# Binding a loop-rich patch on a Helicobacter periplasmic protein

How does a helical binder grip a surface made mostly of loops, where greasy side chains sit among backbone groups that need hydrogen bonds? That is the problem this Helicobacter periplasmic protein poses for a 73-residue minibinder. Every structure and binding effect here is computed rather than measured.

Target sequence: MKALALGLLLSPLLALPTGEQLLREEQMQQPRAPLSAVFFSQKQPYTSWTRDYGVWQTKHILEIKALVKRVHINKIILNRGRCALLPILPSFVLNFGEKMDYEVFCEGSLRVEVDTDFGAQVFHLREDLPNDPS

Starting binder: SLWRRLKRYLNPNPRRAFFALMGIYRDIARERGLSDEEGRALIWSMVQTAFAGLSEETLRKVAEIMWEMRPML

Predicted structure:
């Protein structure tokens, strides 16, 4: 007796995962962070007097941007204090969409802790290095 | 070597950080005619902000080393 029901065994792999069940859990876990940050390199001439000799330096830039209407920045800590940043500013305010760029004196990966009126926000960033065209 | 002393507390390349910070110190000190006492206070303030997160003891050592290195500017 060879009655085989063929061809209906593949349907379970296409069963809908209900994304709506996951969305409810994620909606409960969406605290708003006041800042975003990026870490990248840029090349620039060393100084105006050395530019004539083709001397270049790489600067390492941390850029912080406000994602909320207003945020107070009280302190920025890089690599638990082992990396310096410039400019040196006391506490300051960023309004929505405003940015602040820092030269930082380390490279590769960066742990940024920003102390704000919303509490501390921590970033773990990898440096976006410039491509070498040749 | 003073650079070896800085390396104990700072990232592996403290030379760039030193010249960047101490360049700012030199410009302010020259423009305002700072005394040695005022210059030490300025360096202390700059180090506290630039290396926030180090202990106060370590920050004082870093500031002392940078003061000792100021003639290298």
């Amino acid at each position: 007796m060879k009655a085989l029901a063929l061809g209906l065994l593949l349907s379970p792999l296409l069963a809908l995962p209900t994304g709506e069940q996951l969305l409810r859990e994620e909606q409960m876990q969406q605290p708003r962070a006041p800042l975003s940050a990026v870490f990248f390199s840029q090349k620039q001439p060393y100084t105006s007097w050395t530019r004539d000799y083709g001397v270049w330096q790489t600067k390492h830039i941390l850029e912080i941007k406000a994602l909320v209407k207003r945020v107070h920045i009280n302190k920025i800590i890089l690599n638990r204090g082992r990396c310096a940043l410039l400019p040196i500013l006391p506490s300051f305010v960023l309004n929505f969409g405003e940015k602040m760029d820092y030269e930082v004196f380390c490279e590769g990966s960066l742990r940024v802790e920003v102390d704000t009126d919303f509490g501390a926000q921590v970033f773990h960033l990898r440096e976006d290095l410039p491509n070498d065209p040749s | 070597s003073l650079w070896r002393r800085l390396k104990r507390y700072l990232n592996p390349n403290p030379r760039r950080a030193f010249f960047a910070l101490m360049g700012i110190y030199r410009d302010i000190a020259r423009e305002r005619g700072l005394s040695d006492e005022e210059g030490r206070a300025l360096i202390w303030s700059m180090v506290q902000t630039a290396f926030a997160g180090l202990s106060e003891e370590t920050l004082r050592k870093v500031a002392e080393i940078m003061w000792e290195m100021r003639p290298m500017l």

## The central loop and Phe105

The first trial is A50M in binder helix 3, where alanine grazes target Cys83, Ala84, Leu85 and Ile88. The result is a large predicted loss. No reliable pose emerges, so perhaps methionine cannot fit in this arrangement.

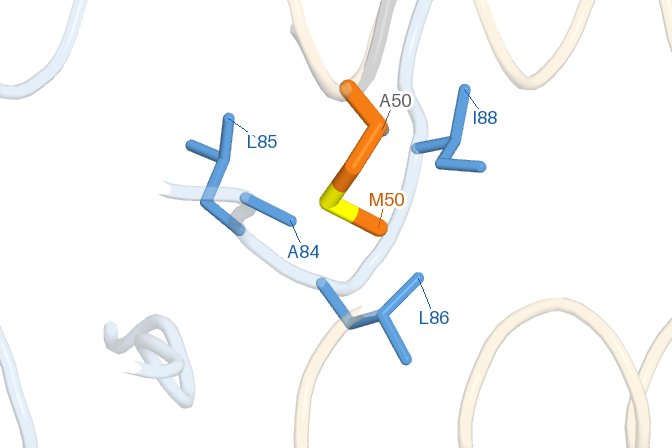
A50M overlaid on the earlier pose, with the old side chain gray, the new one orange, and target Ala84, Leu85, Leu86 and Ile88 blue. Throughout, dashed lines are the polar contacts of just the one model drawn; a bond that most other predictions lack is treated as absent in the text.

G53D replaces a binder loop glycine that brushes target Ile77, Arg80 and Gly81. It is expected to reduce affinity sharply. Docking becomes uncertain, possibly because the turn needs glycine's flexibility or cannot accommodate a charge.

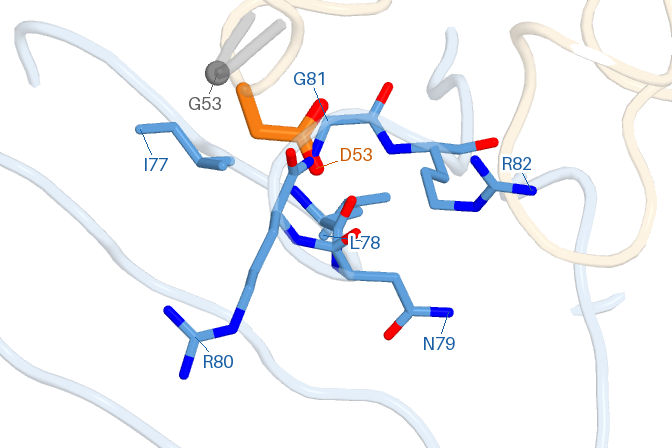
G53D overlaid on the earlier pose, beside target Ile77 through Arg82.

P14H+A17G alters binder helix 2, where Pro14 has no stable contact and Ala17 rests against target Phe105. The pair badly underperforms in silico. There is no dependable complex to inspect, and neither replacement can be blamed individually.

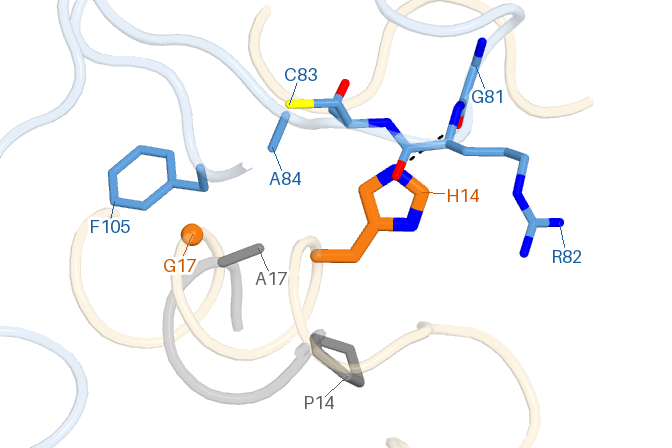
P14H+A17G with target Gly81 through Ala84 and Phe105.

I24L+A50M changes the helix 2 isoleucine lying against target Leu86, along with the alanine skimming the central loop. A large predicted loss follows. The pose is unresolved, so leucine at binder position 24 is evidently not enough to accommodate the methionine.

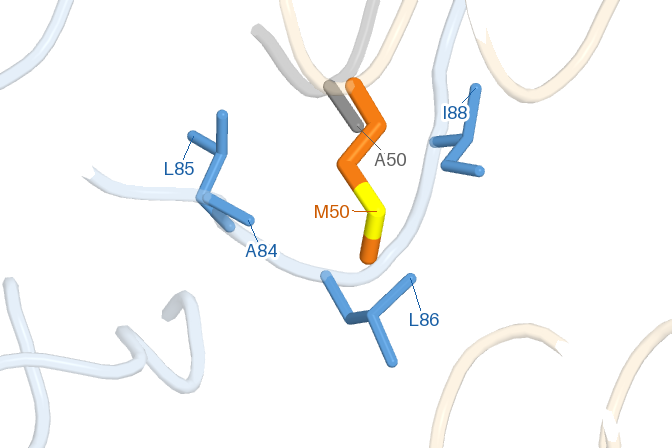
A50M with target Ala84, Leu85, Leu86 and Ile88.

R16Y replaces a helix 2 arginine that forms a salt bridge with target Glu103, hydrogen-bonds to the target's Thr58 backbone and leans on Phe105. Predicted affinity falls steeply. No convincing pose remains, plausibly because tyrosine cannot preserve the charge pairing.

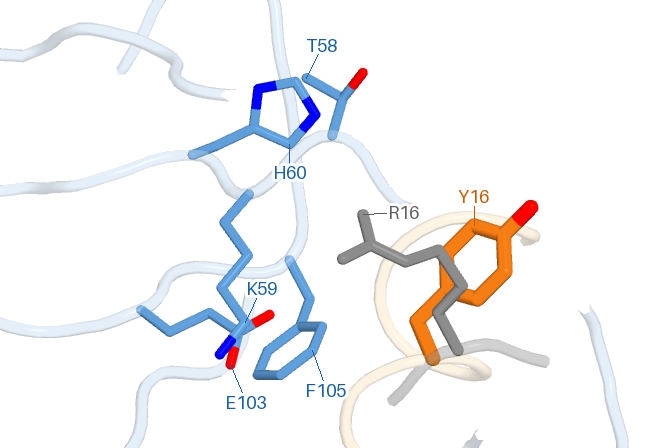
R16Y with target Thr58, Glu103 and Phe105.

L59R changes a helix 4 leucine with no lasting target contact. It underperforms heavily in silico. The binder cannot be placed reliably. Contacts do not explain this, though arginine might disturb the binder's own fold.

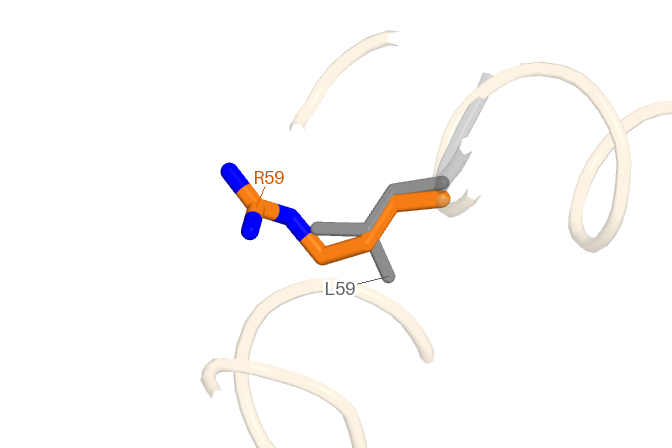
L59R overlaid on the earlier pose, with no target residue close enough to draw.

P14H+I24L+A50M, still on the starting design, replaces the unengaged proline, the isoleucine against target Leu86 and the alanine beside the central loop. It is expected to enhance affinity greatly and becomes the running best.

The pose shifts. Binder His14 hydrogen-bonds to the backbone of target Gly81 and lies against Arg82 and Cys83. Binder Met50 covers target Leu85, Leu86 and Pro87 and makes a backbone-to-backbone hydrogen bond with Leu85, while binder Leu24 only brushes Leu86 and Pro87. Elsewhere, binder Asn13 reaches target Phe105 and binder Leu21 reaches target Pro87. Binder Asn11 changes how it bonds to the target's Arg82 backbone, and binder Tyr9 and Arg16 lose their hydrogen bonds to target Arg82 and Thr58, respectively.

Only His14 separates this design from I24L+A50M, so it is decisive in that background, although it brings no gain when paired with A17G. The replacements probably cooperate, with histidine anchoring a pose in which methionine fits.

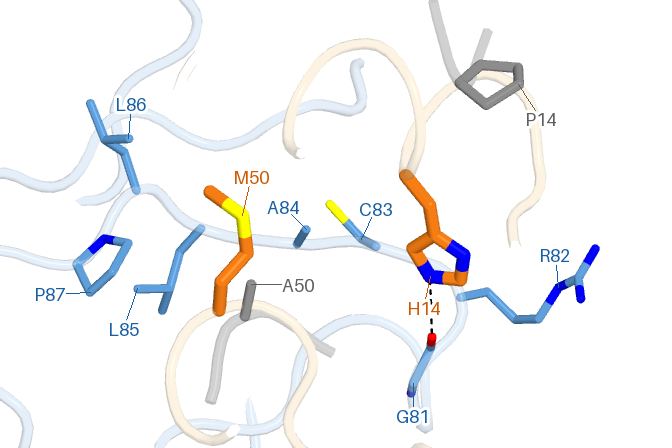
A50M and P14H along target Gly81 through Pro87.

## Around target Pro87 and Phe105

The next trial adds T49R+M66F to the running best. Binder Thr49, in helix 3, sits against target Pro87, while Met66 in helix 4 has no stable contact. The pair outperforms in silico and is carried forward. Binder Arg49 spans target Pro87 and Pro90, whereas Phe66 stays unengaged. Arginine's long aliphatic stem may suit the proline rings, but the two contributions cannot be separated.

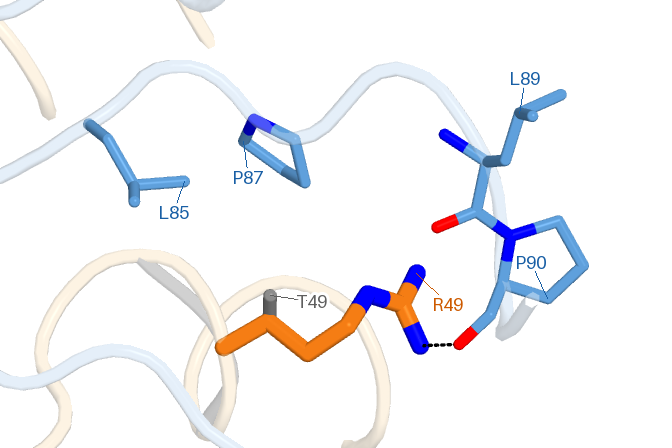
T49R with target Leu85, Pro87, Leu89 and Pro90.

A17G removes the helix 2 methyl group resting on target Phe105. This yields a predicted gain, and glycine joins the running best. Binder Gly17 hardly meets the ring, but binder Arg16 gains a hydrogen bond to the Phe105 backbone, and Met50 now reaches target Ala84 and Phe105. Glycine usually costs helix stability, yet here the space it frees may let its neighbours settle closer.

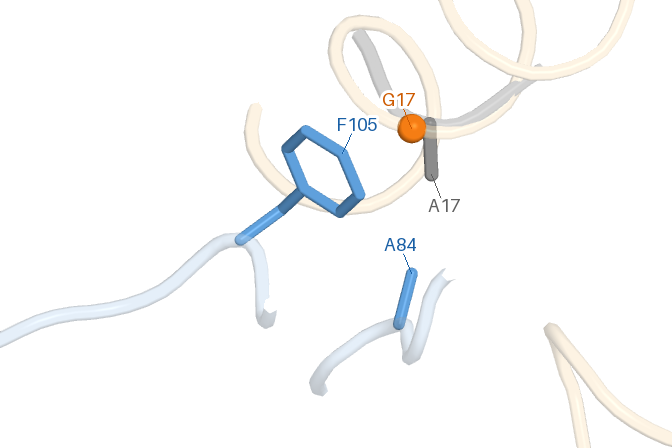
A17G with target Ala84 and Phe105.

N13R+F51L replaces the helix 2 asparagine against target Phe105 and Cys106 and the helix 3 phenylalanine against target Ala84. The predicted loss is large. The binder docks differently, with neither new side chain holding a contact. Either arginine's bulk or the loss of the aromatic face could be responsible.

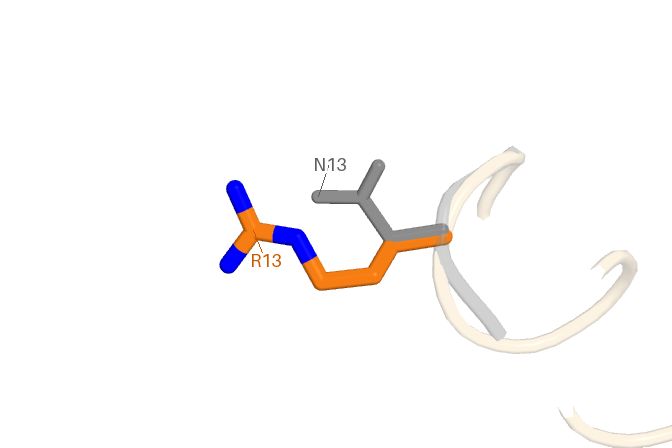
N13R with the old binder overlaid on the new pose and no target residue close enough to draw.

L21Y+A52L enlarges two binder residues: Leu21 in helix 2, which touches target Pro87, and Ala52 in a loop, which meets target strand residues Lys75 and Ile77. It is expected to reduce affinity substantially. No trustworthy pose is found, suggesting that at least one site lacks room.

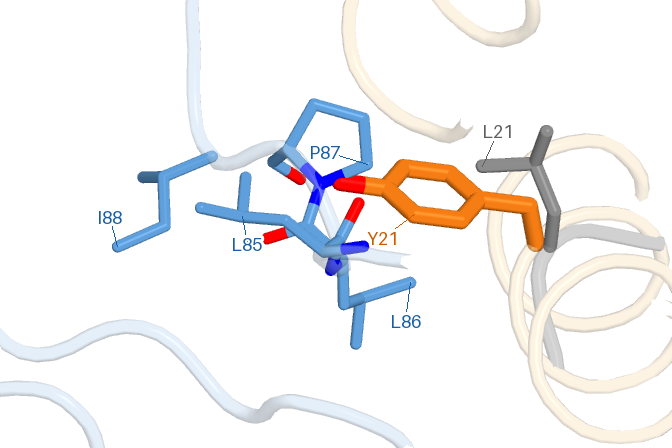
L21Y overlaid on the earlier pose, beside target Leu85 through Ile88.

## Where helices 2 and 3 meet the loops

R49E reverses the charge of binder Arg49, which in the running best lies along target Pro87, Leu89 and Pro90 and hydrogen-bonds to the backbone of the latter two. It underperforms by a wide margin in silico. Glu49 contacts only target Ile88. The likely reason is that glutamate is shorter and cannot donate hydrogen bonds to backbone carbonyls.

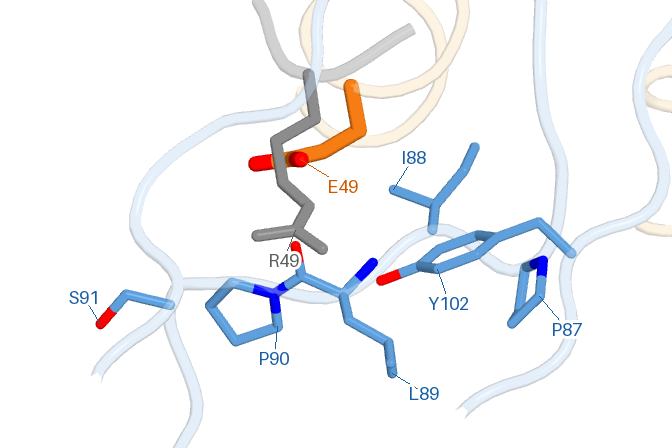
R49E with target Pro87 through Ser91 and Tyr102.

L21N+M50L changes the binder leucine on target Pro87 and the methionine spanning target Ala84 through Pro87 and Phe105. Modelled affinity drops sharply. In a different pose, binder Asn21 touches Pro87 and hydrogen-bonds to the target's Ile88 backbone, but binder Leu50 keeps only Pro87 and loses the backbone bond to Leu85. Branched leucine may be unable to follow the loop as methionine does, though the polar replacement could also contribute.

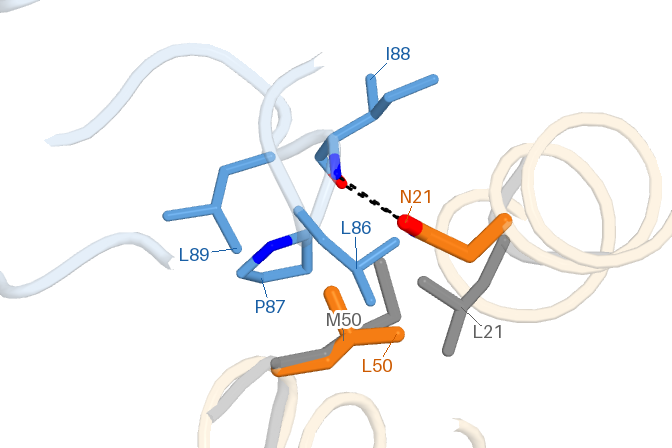
L21N+M50L with the old binder overlaid on the new pose, beside target Leu86 through Leu89.

R49W+M50L replaces the helix 3 neighbours that together cover much of the target loop from Ala84 to Pro90. The outcome is a large predicted loss. Without a credible pose, one can only infer that two long, flexible side chains fit this surface better than a rigid ring and a branched chain.

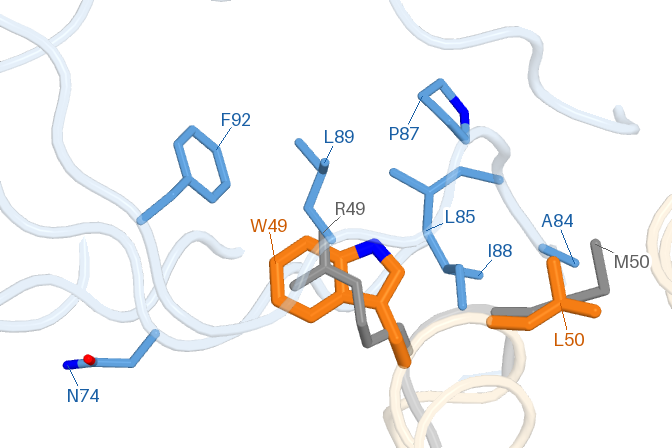
R49W+M50L with target residues including Ala84, Leu85, Pro87 and Leu89.

G17I+A20L+L54H alters binder Gly17 and Ala20, which respectively graze and press against target Phe105, and binder loop residue Leu54, which brushes target Gly81. The variant strongly underperforms in silico. The pose changes, leaving Ile17 and His54 without stable contacts and Leu20 just skimming target Ile88. Added bulk on helix 2 probably crowds out Phe105, although no single replacement is isolated.

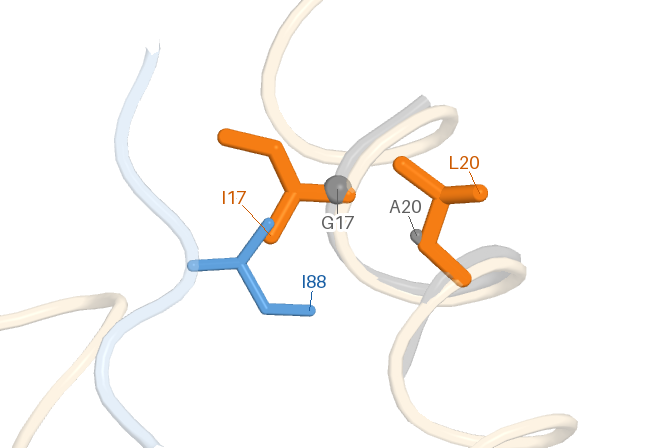
G17I and A20L with the old binder overlaid on the new pose, near target Ile88.

A20R+R49E replaces the binder alanine against target Phe105 and the arginine bonded to the target's Leu89 and Pro90 backbone. It is expected to reduce affinity greatly. Binder Arg20 contacts target Leu86 and Phe105 and forms a salt bridge with Glu103, while Glu49 again meets only target Ile88. R49E alone gives a large predicted loss, so Arg20 need not be harmful, but its salt bridge apparently cannot compensate.

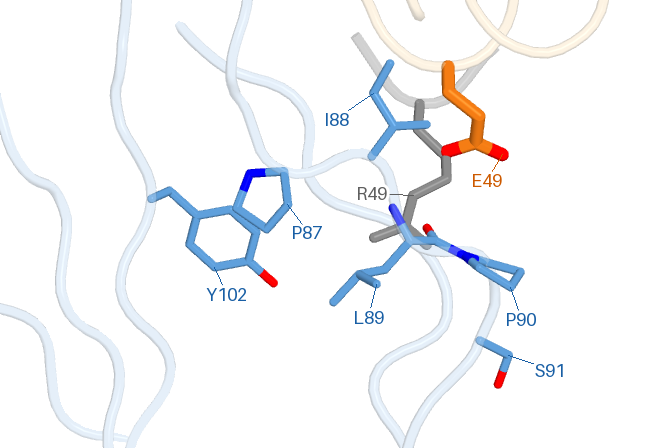
R49E beside target Pro87 through Ser91 and Tyr102.

## What the interface asks of a binder

The overall best design carries P14H+A17G+I24L+T49R+A50M+M66F and far outperforms the start in silico, with a confidently predicted interface.

Final binder: SLWRRLKRYLNPNHRRGFFALMGLYRDIARERGLSDEEGRALIWSMVQRMFAGLSEETLRKVAEIFWEMRPML

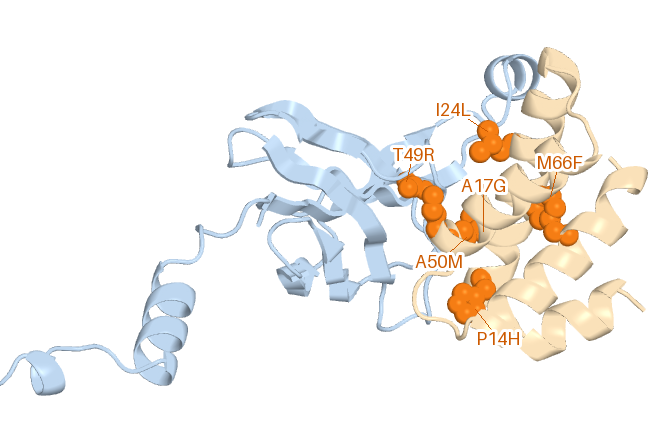
The final complex, with the target pale blue, the binder pale orange and side chains that differ from the start as orange spheres.

The predictions favor a binder that covers the target's nonpolar loop surface while hydrogen-bonding to its backbone. On helix 3, that means a flexible hydrophobic Met50 across target Ala84 through Pro87, and a long donor, Arg49, reaching target Leu89 and Pro90. On helix 2, His14 bonds to target Gly81 and is favored in company with Leu24 and Met50. Small residues at binder positions 17 and 20 appear to leave room for target Phe105, flanked by binder Asn13 and Arg16. Binder Leu21, Leu24, Met46, Phe51 and Ala52 complete the nonpolar contact.

The predictions disfavor acidic side chains at binder positions 49 and 53, tyrosine at 16 and arginine at 59. Leucine at 50 and added bulk at 13, 17, 21 or 52 also look risky, though that evidence comes only from combined replacements.